User: My target is an NTP transferase domain-containing protein from Pontixanthobacter. What site does my minibinder cover?

Target sequence: MPRASNPNICLAILAAGQSRRFGEADKLVQLLNGRMLGVHVAATLASLNVTSRMVITSAGDHPCADEWSSFGYGVAVNKNASQGLGTSVAMAAHVAMDFSADALLVCLADMPFVPVDHFERLIDTFQSNDGAAIIASYGGTTVSPPALFDKTLFAKLAEFDGNTGARNMLSSATRVLINPDLLADIDTPEQLRKANAGAGFRSD

Starting binder: MLTAKEQIKAELAKRKEEVLKVMPPEETDELFNNANRQLEAYTKRTSNEQKIRRFGETLFPYIGYQYRQAVKELAKQ

Advisor: Binder helices 2 and 3 cover the target's Asp66–Ser70 helical stretch, Gly72 loop, Val75–Val77 strand, and the helix bearing Asp98 and Phe99. All structures and binding effects here are computed, not measured.

User: Binder Arg54, in helix 3, grazes target Thr51. Is R54Q a gain-of-affinity mutation?

Advisor: No, predicted affinity is essentially unchanged. Gln54 finds no lasting partner, suggesting that the original contact contributes little.

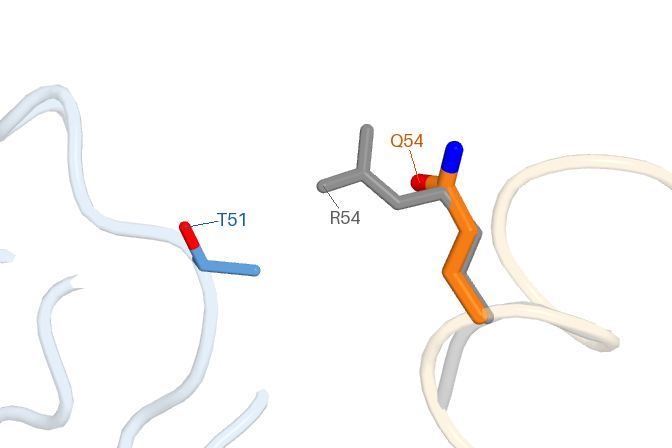
R54Q beside target Thr51, with the old side chain gray, the new one orange and target residues blue. Dashes in these pictures mark polar contacts in a single prediction; some don't hold up in repeat predictions, and the text doesn't count them.

User: Binder Phe55, in helix 3, rests against target Gly72. Is F55N likely to reinforce the interaction?

Advisor: No, it is predicted to undermine it severely. Asn55 hydrogen-bonds to the Gly72 backbone, but that probably cannot replace a broad nonpolar face covering the loop.

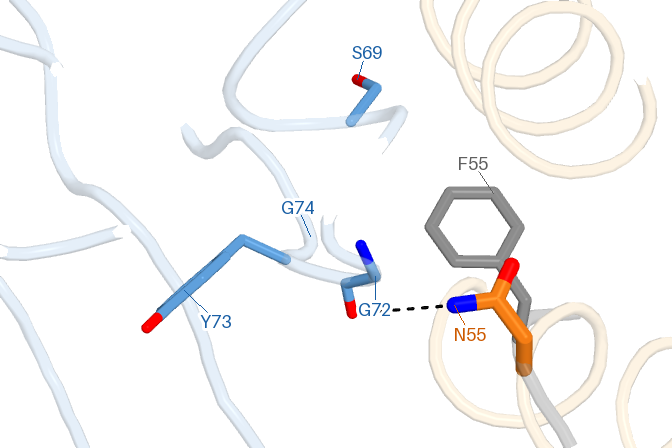
F55N with target Ser69, Gly72, Tyr73 and Gly74.

User: Binder Glu57, in helix 3, brushes target Phe99. Does E57D weaken or strengthen the association?

Advisor: Neither, in the model. The shorter aspartate keeps both the charge and the marginal contact.

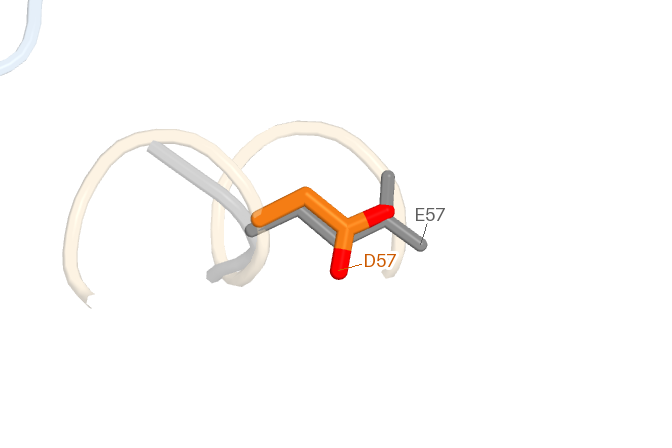
E57D, with no target residue close enough to draw.

User: Binder Glu27, in helix 2, has no stable target contact. How does E27N stack up against the best design so far?

Advisor: Roughly level in predicted binding. Asn27 also lacks a steady partner, which may explain why the charge is dispensable.

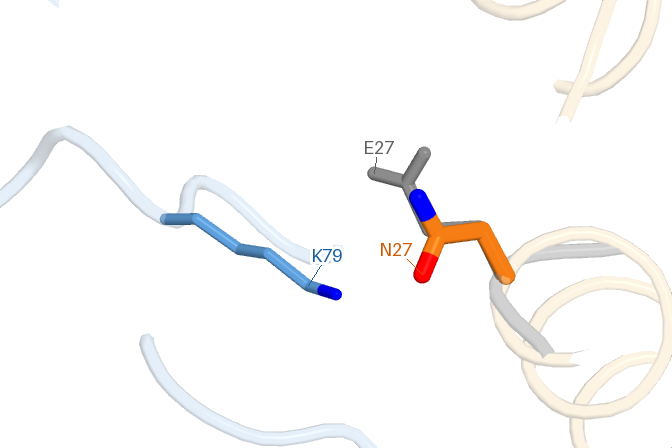
E27N with target Lys79.

User: Binder Arg45, in helix 2, lies against target Ser70 and hydrogen-bonds to it. Is binding better after R45I, or not?

Advisor: It is predicted to be worse. Ile45 still meets Ser70, but its side chain cannot hydrogen-bond. That loss, or its branched shape, may be responsible.

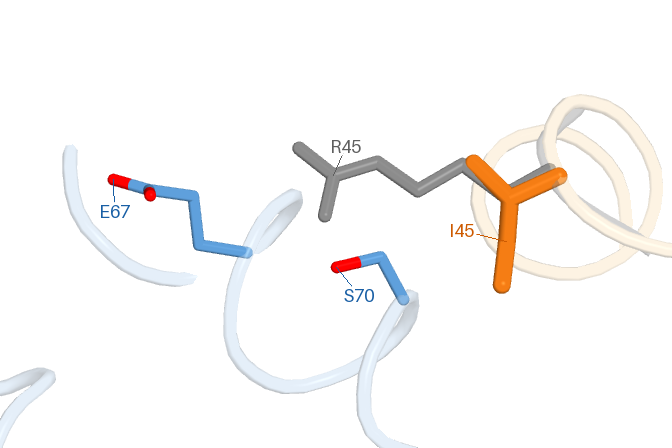
R45I with target Glu67 and Ser70.

User: Binder Gln38, in helix 2, contacts target Ser69 and Val75 and hydrogen-bonds to the Val75 backbone. What happens to binding with Q38E?

Advisor: Predicted binding decreases sharply. The mutant cannot be placed reliably, so its contacts are unknown. Glutamate lacks glutamine's hydrogen-bond donor and would plausibly leave a charge poorly satisfied against the strand.

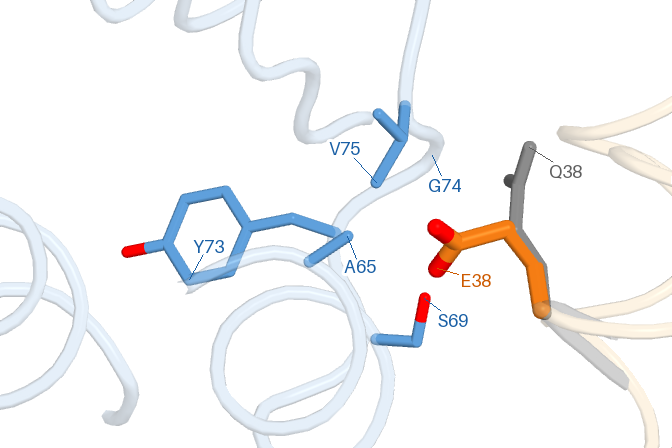
Q38E laid onto the earlier design's pose, with target Ala65, Ser69, Tyr73, Gly74 and Val75.

User: Binder Pro61, in helix 3, sits against target Asp98 and Phe99. Is P61F a gain-of-affinity mutation?

Advisor: Yes, predicted affinity improves, making this the best design so far. Phe61 meets the same residues, probably covering them more fully, and removing proline may help the helix. Binder Tyr42, Arg54 and Phe55 gain contacts with target Phe71, Thr51 and Tyr73, respectively. Meanwhile, Tyr42 leaves target Ser70, and binder Glu30 loses its salt bridge to target Lys79.

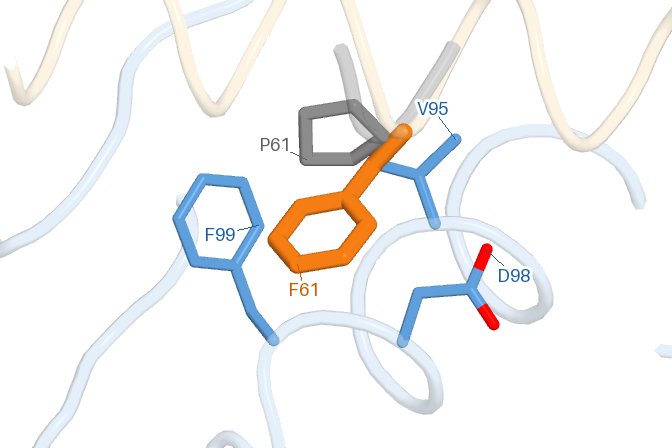
P61F with target Val95, Asp98 and Phe99.

User: With P61F carried forward, binder Ala41 in helix 2 just reaches target Asp66, Ser69 and Ser70. Is A41I likely to reinforce the interaction?

Advisor: Yes, reinforcement is predicted, and A41I is kept. Ile41 nestles against those residues, apparently filling space that alanine leaves open. Binder Thr58 gains a hydrogen bond to target Ser52, while binder Asn34 and Arg45 lose their packing against target Gly60 and Phe71, respectively.

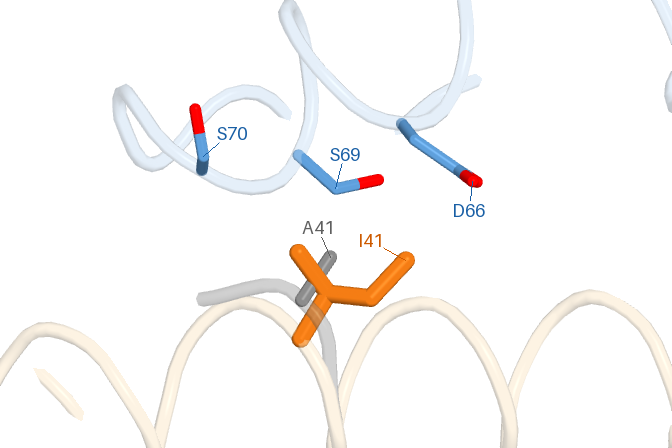
A41I with target Asp66, Ser69 and Ser70.

User: Starting from A41I/P61F, with Ile41 against that patch, does I41N weaken or strengthen the association?

Advisor: Neither, by prediction, so isoleucine stays. Asn41 contacts and hydrogen-bonds to target Asp66 and Ser69, while binder Thr58 loses its bond to target Ser52. This polar patch seems to accept hydrogen bonding in exchange for nonpolar bulk.

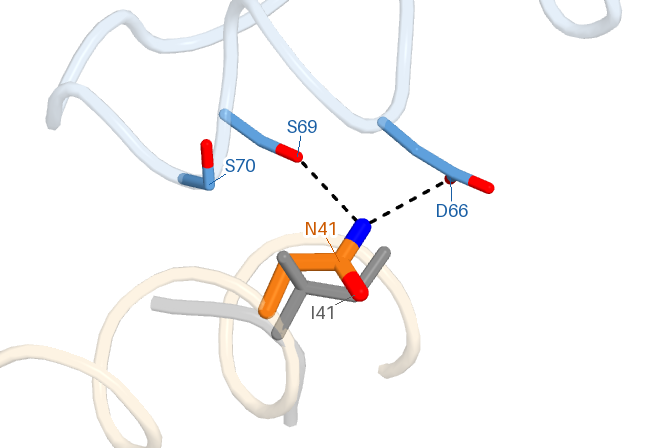
I41N with target Asp66, Ser69 and Ser70.

User: Binder Tyr42, in helix 2, leans on target Gly72. How does Y42L compare with the best design so far?

Advisor: Roughly level in computed binding, so it is not kept. Leu42 preserves the contact, suggesting that the ring is optional. Binder Asn34 and Phe55 pick up target Gly60 and Gly74, respectively, without evident benefit.

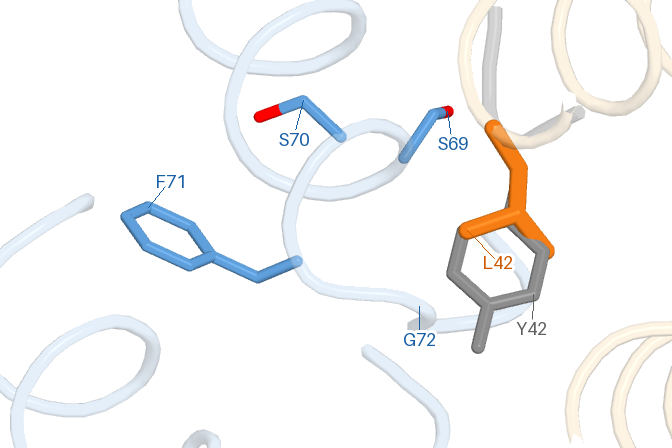
Y42L with target Ser69, Ser70, Phe71 and Gly72.

User: Binder Arg37, in helix 2, forms a salt bridge with target Asp66. Is binding better after R37G, or not?

Advisor: No, it is modelled as worse. Gly37 makes no persistent contact. Losing the charge pair is the likely cause, and glycine may also loosen the helix.

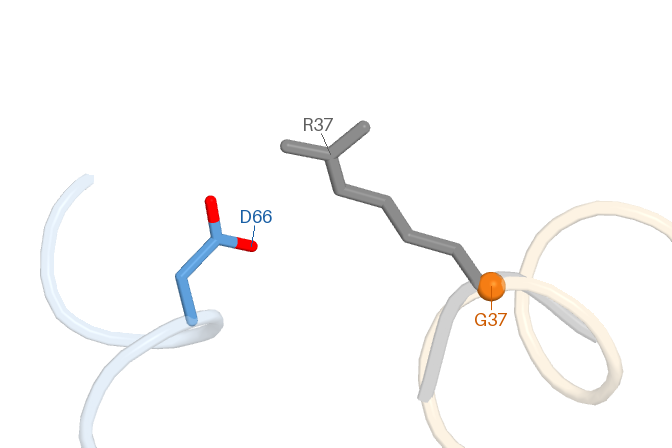
R37G with target Asp66.

User: Binder Phe55 now covers target Gly72 and Tyr73. What happens to binding if I introduce F55L?

Advisor: Predicted binding stays put, although Leu55 only skims target Gly72, Tyr73 and Gly74. Given the asparagine result, nonpolar character may matter more here than close contact.

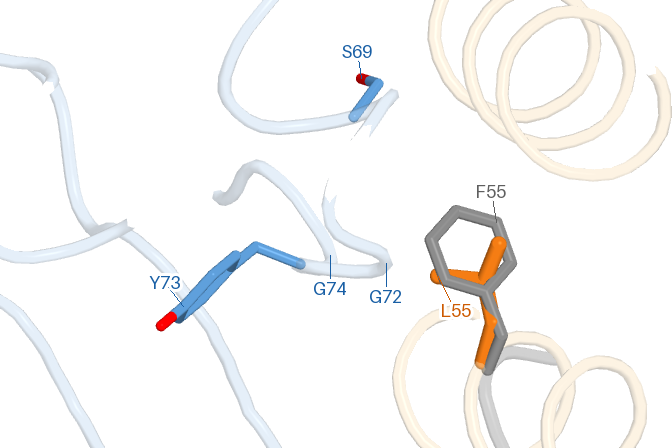
F55L with target Ser69, Gly72, Tyr73 and Gly74.

User: Binder Phe61 presses against target Asp98 and Phe99. Is F61L a gain-of-affinity mutation?

Advisor: No, it reduces predicted affinity. Leu61 reaches the same residues, but binder Glu57 and Thr58 lose their packing against Phe99, and Thr58 its bond to target Ser52. The ring may seat this whole stretch of helix 3.

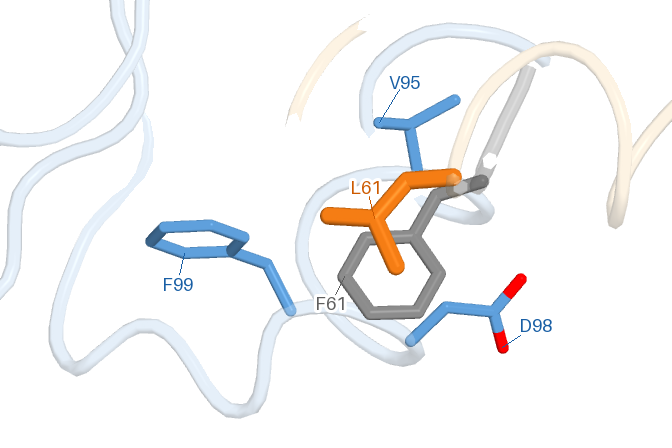
F61L with target Val95, Asp98 and Phe99.

User: Binder Arg54 now rests on target Thr51. Is R54K likely to reinforce the interaction?

Advisor: No, the prediction leaves it about as is. Lys54 retains Thr51 and adds target Phe99, while binder Thr58 loses its bond to target Ser52. These changes may offset each other.

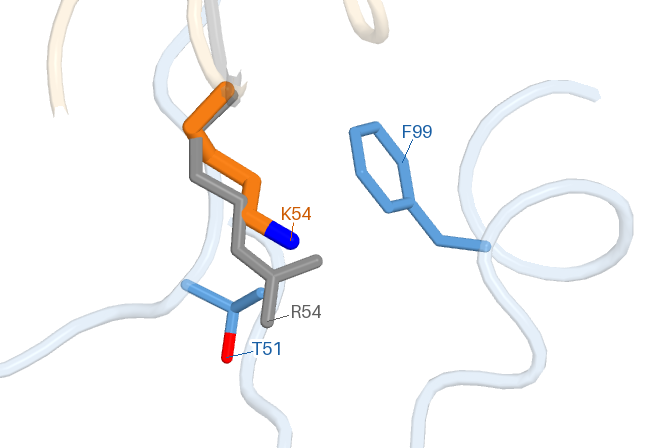
R54K with target Thr51 and Phe99.

User: Binder Arg37 pairs with target Asp66. Does R37F weaken or strengthen the association?

Advisor: It greatly weakens the modelled association. Phe37 lies against Asp66, probably shielding the carboxylate from water without balancing its charge, which could explain a heavier penalty than glycine's. Binder Gln38 also loses target Ser69, while binder Arg45 gains target Phe71.

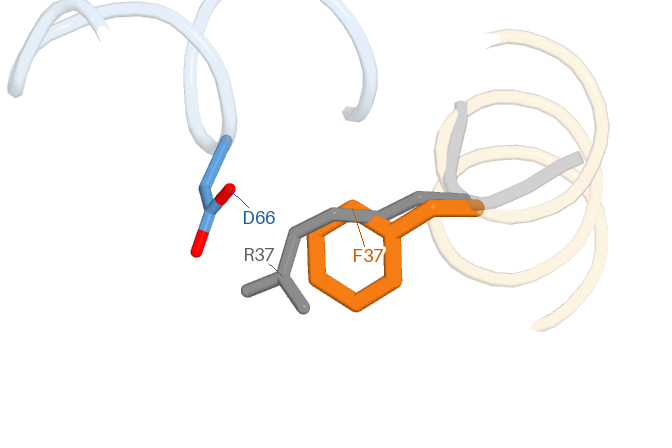
R37F with target Asp66.

User: Binder Asn34, in helix 2, has a glancing contact with target Gly60. How does N34S stack up against the best design so far?

Advisor: About level in predicted binding. Ser34 has no consistent partner, so that contact appears expendable.

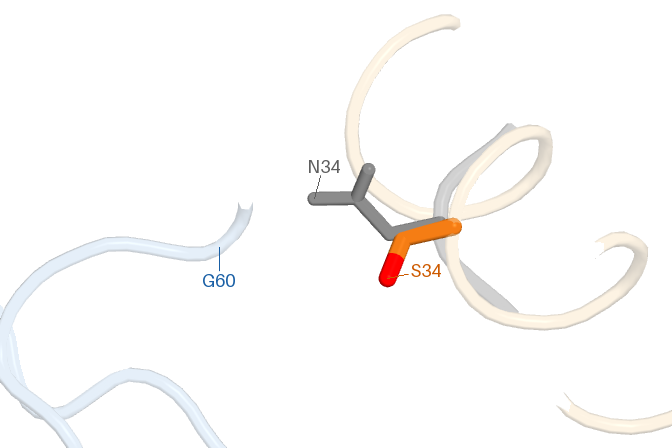
N34S with target Gly60.

User: Binder Arg68, in helix 3, makes a salt bridge with target Asp98. Is binding better after R68L, or not?

Advisor: No, it is expected to be worse. Leu68 merely brushes target His94, probably a poor exchange for the charge pair.

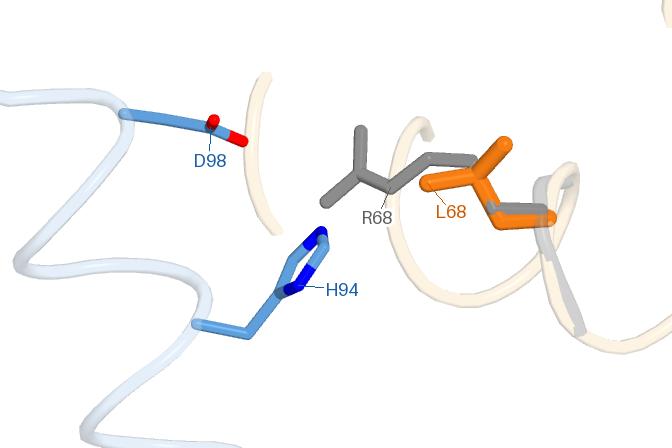
R68L with target His94 and Asp98.

User: Binder Arg45 now touches target Ser70 without a hydrogen bond. What happens to binding with R45A?

Advisor: Computed binding stays put, and Ala45 still meets Ser70. Isoleucine's earlier penalty may reflect its branching, or a hydrogen bond that is no longer there to lose. The different backgrounds leave this unresolved.

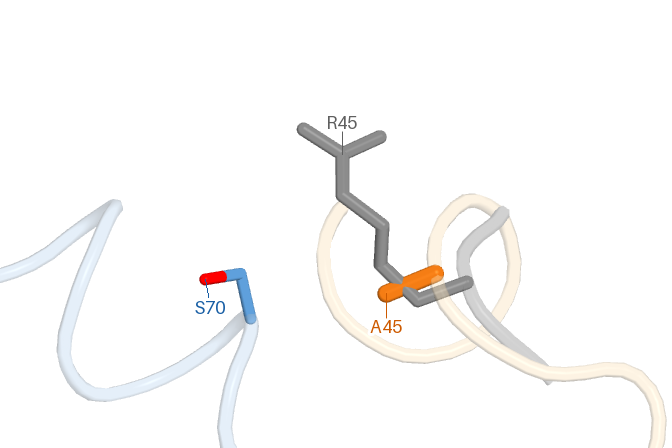
R45A with target Ser70.

User: Which design is best overall?

Advisor: A41I/P61F, which is predicted to bind far better than the start and has a confidently modelled interface.

Final sequence: MLTAKEQIKAELAKRKEEVLKVMPPEETDELFNNANRQLEIYTKRTSNEQKIRRFGETLFFYIGYQYRQAVKELAKQ

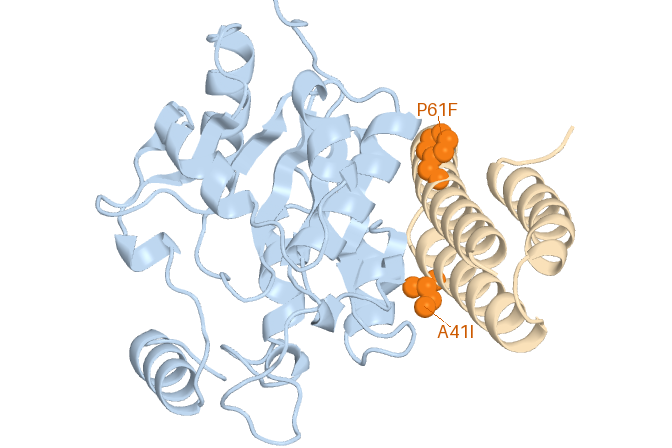
The final complex, with the target pale blue, the binder pale orange and the A41I/P61F side chains as orange spheres.

User: What does this target want from a binder?

Advisor: The predictions favor positive partners for its aspartates: binder Arg37 for target Asp66, and binder Arg68 for target Asp98. They also favor a neutral amide at binder position 38 against the target Val75 backbone, and an aromatic ring at 61 against target Phe99. Binder position 41 suits isoleucine or asparagine, either of which reaches further than alanine, while 55 suits a nonpolar residue such as phenylalanine or leucine.

Binder Tyr62 and Gln66 hydrogen-bond to the target Val77 backbone, and binder Tyr65 covers target Met91 and His94, though their importance is untested. Binder positions 27, 34, 42, 54 and 57 tolerate the mutations tried.

In the binder, the predictions argue most strongly against glutamate at 38, asparagine at 55 and phenylalanine at 37. They also disfavor glycine at 37, leucine at 61 or 68 and, at least in the starting design, isoleucine at 45.